# Side-chain edits to a minibinder against an OHCU decarboxylase domain protein

The target is an oxo-4-hydroxy-4-carboxy-5-ureidoimidazoline (OHCU) decarboxylase domain-containing protein from leotiomyceta, with the sequence: MTSLPPITTLSHLPDSDLARVLDLLFEPSPPLHALSLPVLRSTIFPTYDTLILAVNSQLEALASSDEPRHVAKLSEILCSHPRLGEKKVESEQSRAEQAQLQQGADEEKEKLAQLNREYEEKFPGLRYVVFVNGRPRPAIFENMQSRIARGDIKAERQEAIQAMCDIAADRAAKLQK

The starting design is a minibinder of 63 residues: DEDDFYDDDFERRLIARAIRKIARMLRNRGGKNKNGRFFDEDDIEVLLRLLIQVLRRRLRRRR

The site is mostly helical. Target L35, A61 and L62 form a hydrophobic patch near R69, H70 and K73, which meets the binder's N-terminal loop and the start of its first helix. That helix continues past target S64, E60, S57 and N56, while the second lies against target V39, residues S42 to P46, T50 and L53.

All structures are computed, and every gain, loss or preservation of binding is a computational verdict, not a measurement. Each step edits the best design so far, called the reference, and is compared with it. Edited positions always belong to the binder.

## D7->Y

With D7->Y, the design is predicted to bind much more weakly. In the N-terminal loop, D7 forms a salt bridge with target R69 and a hydrogen bond with H70. The variant cannot be placed reliably, but a bulky, neutral ring is plausibly a poor substitute for a carboxylate beside these residues.

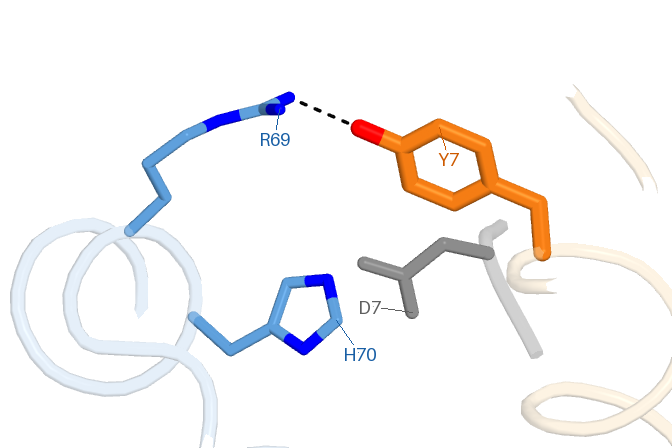
D7->Y beside target R69 and H70, with the old side chain gray, the new one orange and target residues blue, as in all close-ups. These views use one predicted model apiece and draw its polar contacts as dashes; the text follows the consensus of the predictions, so the two can differ.

## L47->W

L47->W also gives a design predicted to bind far more weakly. L47, in the second helix, rests against target L53, a natural hydrophobic partner. No dependable model of the variant complex emerges; the indole may be too large for the space.

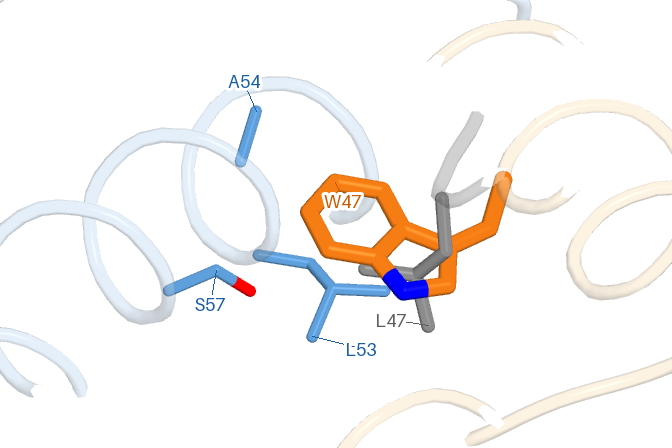
L47->W near target L53, A54 and S57, with the variant laid onto the reference pose.

## Y6->I/D7->F

The paired loop edits Y6->I/D7->F bring a large drop in predicted binding. Y6 hydrogen-bonds to target Q58 and the backbone of L35, while D7 engages R69 and H70. Neither new side chain can reproduce these polar interactions, and the variant's placement is uncertain. The loss cannot be apportioned, although it echoes the earlier aromatic replacement of D7.

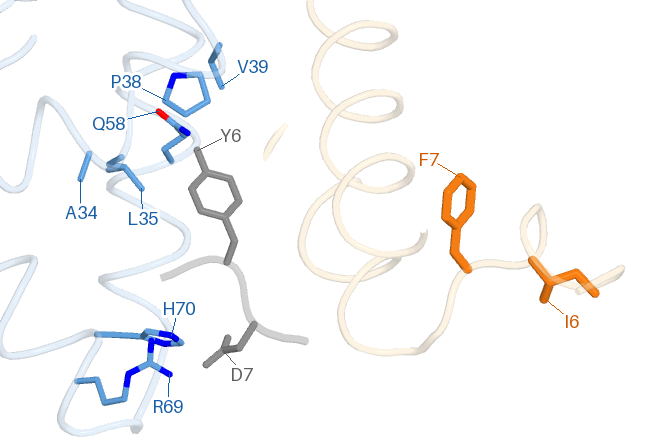
Y6->I/D7->F, overlaid on the reference pose, near target L35, Q58, R69 and H70.

## D4->T

The D4->T variant is predicted to bind more weakly. In the reference, loop residue D4 has a backbone hydrogen bond with target R69, whereas threonine only grazes that arginine. Binder D9 also loses its close approach to the like-charged target E67, but any relief is evidently insufficient. Removing a negative charge near R69 may be the greater cost.

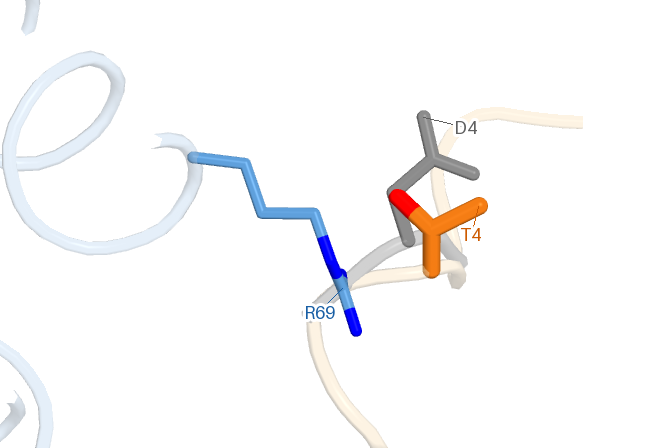
D4->T next to target R69.

## D4->E

D4->E leaves predicted binding about unchanged, and the reference stays. Glutamate also gives up the backbone hydrogen bond, making only marginal contact with target R69, H70 and K73. Since it fares better than threonine, charge near this basic cluster probably matters more than that particular bond.

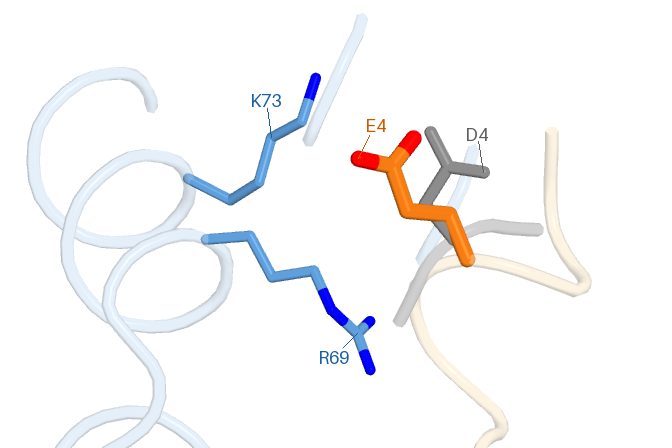
D4->E with target R69 and K73.

## D4->Y

After D4->Y, the binder is predicted to bind much more weakly. The variant has no trustworthy docked structure to compare with the original R69 contact. Tyrosine removes the charge and adds bulk, which could explain why it costs more than threonine.

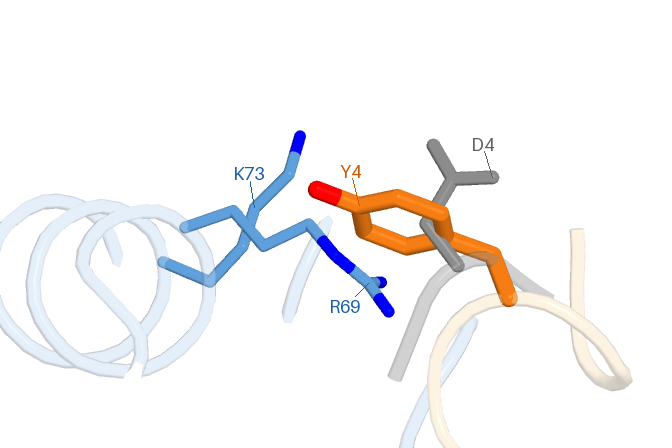
D4->Y with target R69 and K73.

## D42->Y

Weaker binding is predicted for D42->Y. This second-helix position lies against target P46 both before and after the edit, and binder F5 even gains contact with target L62. Aromatic rings often stack well on proline, yet here there is no net benefit, and the contacts do not explain the loss.

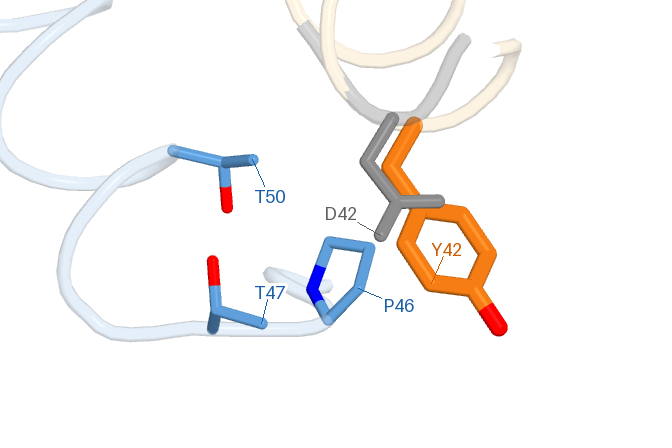
D42->Y near target P46, T47 and T50.

## F10->L

F10->L is predicted to make the design bind far more weakly. F10, early in the first helix, nestles among target L35, Q58, A61 and L62. The leucine variant cannot be docked with confidence. As leucine is also hydrophobic, the patch seems to need the size or flat shape of the ring.

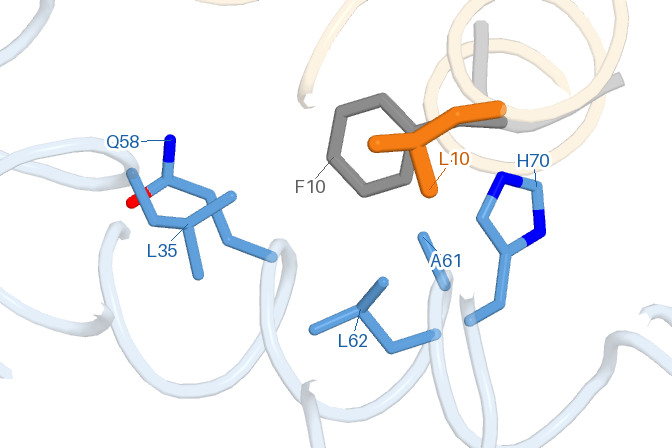
F10->L among target L35, Q58, A61, L62 and H70.

## R13->N

The R13->N design is predicted to bind more tightly and becomes the reference. In the first helix, R13 lies along target A61, S64 and S65 and hydrogen-bonds to the S64 backbone. Asparagine keeps the contact with A61 and S64 but bonds to the A61 backbone instead, while binder F5 gains contact with target L62. A short amide may suit this close approach better than a long, flexible cation.

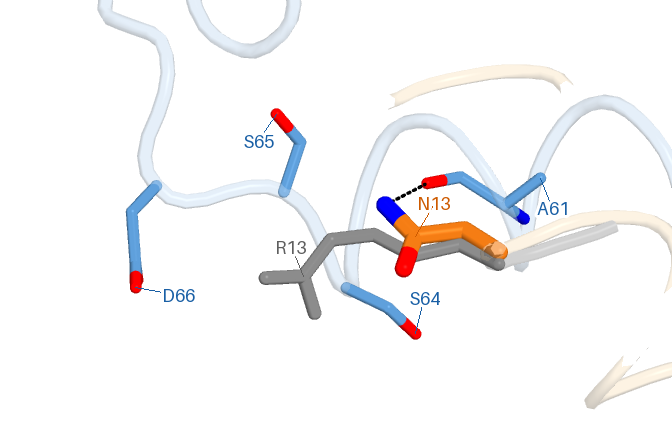
R13->N beside target A61, S64, S65 and D66.

## D42->S/D43->V

Together, D42->S/D43->V are predicted to weaken binding greatly. Serine only brushes target P46 and T50, where D42 sat against P46, and valine retains the contact of D43 with target L53. Poorer packing, the removal of negative charge from an arginine-rich binder, or valine's low helix propensity could contribute, but neither edit can be singled out.

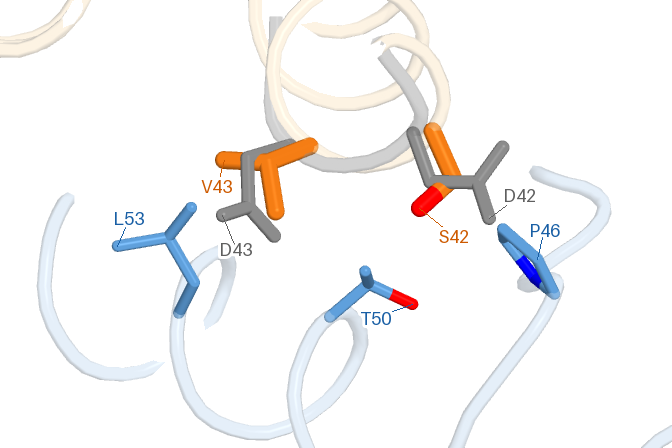
D42->S/D43->V with target P46, T50 and L53.

## R17->V

With R17->V, the binder is predicted to bind more tightly, and the edit is carried forward. In the current reference, R17 lies against target E60 and hydrogen-bonds to S64. Valine forfeits the bond but contacts both S57 and E60. Despite the neighboring acid, this first-helix position apparently gains more from compact packing than from positive charge.

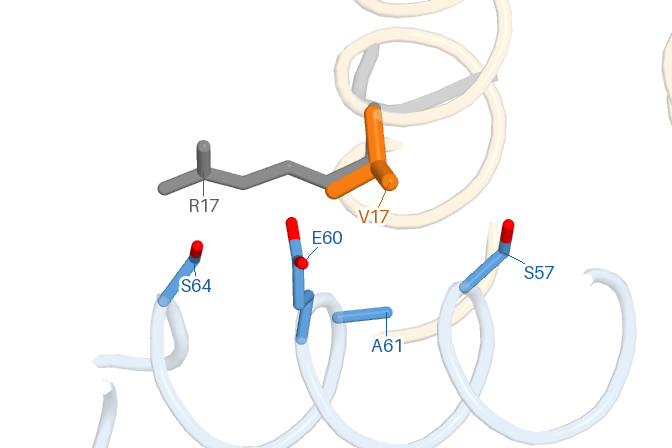
R17->V facing target S57, E60, A61 and S64.

## G31->R/R49->Q

Tighter binding is predicted for G31->R/R49->Q, and both edits enter the reference. Position 31, in the loop between the helices, makes no persistent target contact as either residue. In the second helix, R49 touches target T43; glutamine extends this to I44 and hydrogen-bonds to its backbone, although binder Q53 loses a hydrogen bond to target S42. An amide is well suited to exposed loop backbone, but the gain belongs to the pair, since R31 could act indirectly.

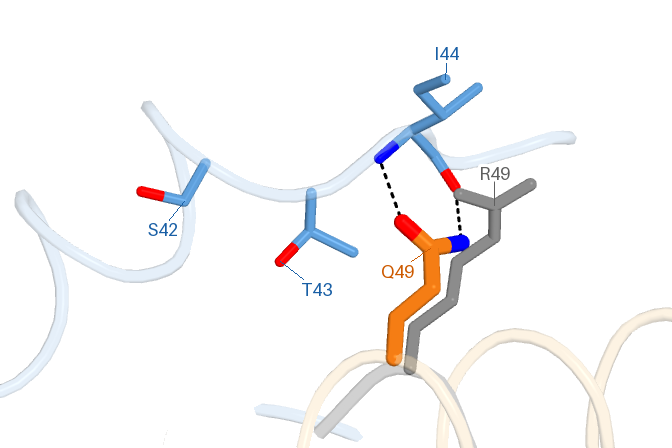
R49->Q beside target S42, T43 and I44.

## K21->L

The K21->L variant is predicted to bind much more weakly. From the first helix, K21 lies across target L53 and S57, hydrogen-bonds to N56 and forms a salt bridge with E60. Leucine keeps only the L53 contact, and the binder shifts: F5 leaves target A34, L35 and K73, F10 reaches P38 and V39, and N13 meets Q58. The lysine's polar tip may help hold the helix in register.

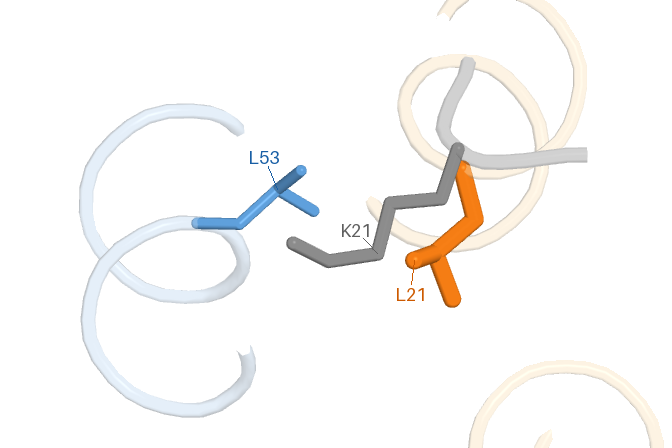
K21->L near target L53, with the reference binder laid onto the new pose.

## Y6->W

Y6->W is predicted to bind about as tightly as the reference and is not retained. Tyrosine here now bonds to the backbone of target L35 and rests on P38; tryptophan preserves the bond and rests on V39. Binder L50 loses contact with target A54, and binder Q53 loses the bond it now makes to the S42 backbone. Either aromatic hydrogen-bond donor appears adequate.

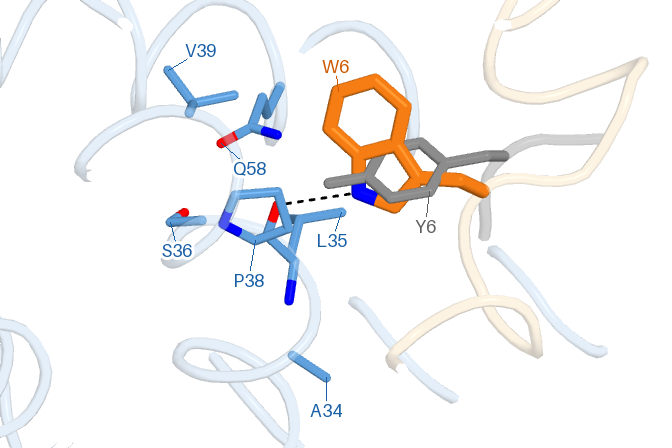
Y6->W near target A34, L35, P38 and V39.

## F5->A

Truncation by F5->A makes little difference to predicted binding, so the reference keeps F5. This loop phenylalanine touches target A34, L35, L62 and K73, while alanine reaches only L35. The ring thus seems to contribute less than its contacts suggest, and their loss alone is unlikely to explain the K21->L result.

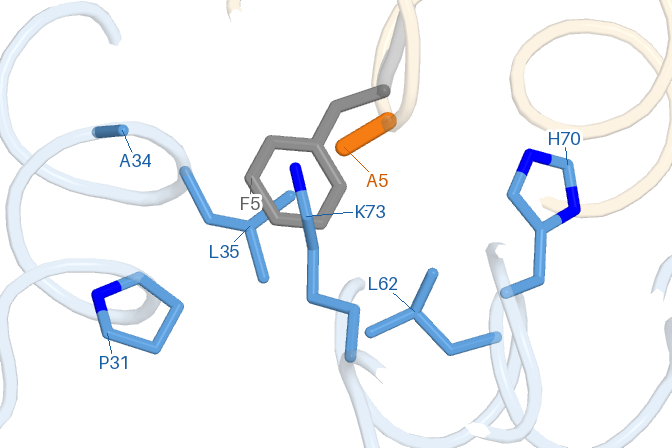
F5->A near target A34, L35, L62 and K73.

## K21->R

Predicted binding is essentially preserved by K21->R, which is not adopted. Arginine hydrogen-bonds to target N56 and S57, without the lysine's E60 salt bridge or L53 packing. Set beside the leucine result, this suggests that a long, basic side chain reaching N56 matters more than the salt bridge itself.

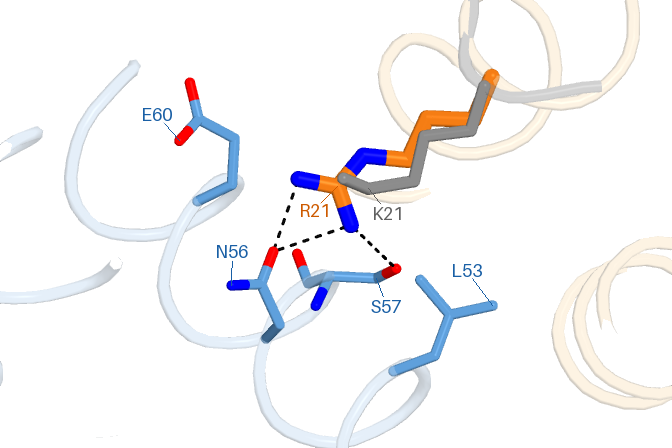
K21->R with target L53, N56, S57 and E60.

## D42->N

The D42->N design is predicted to bind neither appreciably more tightly nor more weakly, leaving the reference unchanged. Asparagine lies against target P46 just as aspartate does. The charge therefore looks dispensable, and the losses with tyrosine and the serine-containing pair may instead reflect shape or, for the pair, the edit at 43.

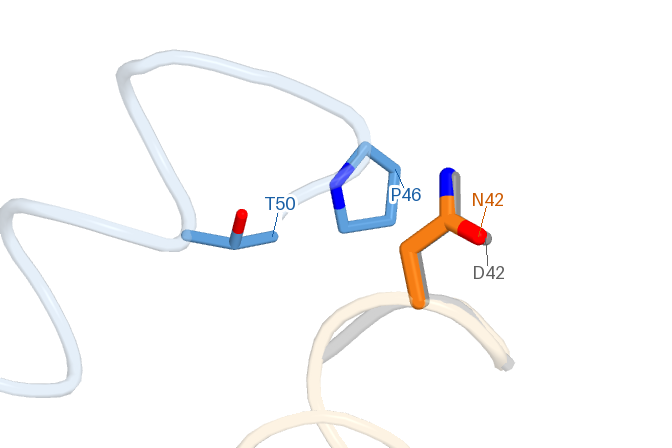
D42->N beside target P46 and T50.

## The resulting design and the target's preferences

The best design carries R13->N/R17->V/G31->R/R49->Q and is predicted to bind much more tightly than the starting design, with a confidently modelled interface. Its sequence is: DEDDFYDDDFERNLIAVAIRKIARMLRNRGRKNKNGRFFDEDDIEVLLQLLIQVLRRRLRRRR

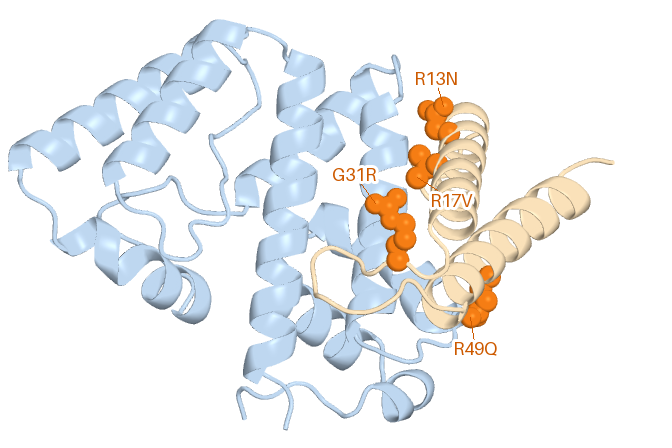
The final complex, with the target pale blue, the binder pale orange and side chains that differ from the start as orange spheres.

The predictions favor an interface carried by binder F10 in the patch around target L35, A61 and L62, acidic residues at binder positions 4 and 7 near target R69 and H70, and lysine or arginine at binder position 21 reaching target N56. Along the first helix they prefer compact residues to arginine: asparagine at 13 against the target's A61 backbone, and valine at 17 against its S57 and E60. Binder position 6 accepts tyrosine or tryptophan bonding to the target's L35 backbone, 42 accepts aspartate or asparagine, and 5 can do without its ring. Glutamine at 49, bonding to the backbone of target I44, is supported only together with binder R31.

On the same computed evidence, a binder should avoid aromatic rings at 4, 7 and 42, threonine at 4, tryptophan in place of L47, leucine at 10 or 21, and the D42->S/D43->V combination.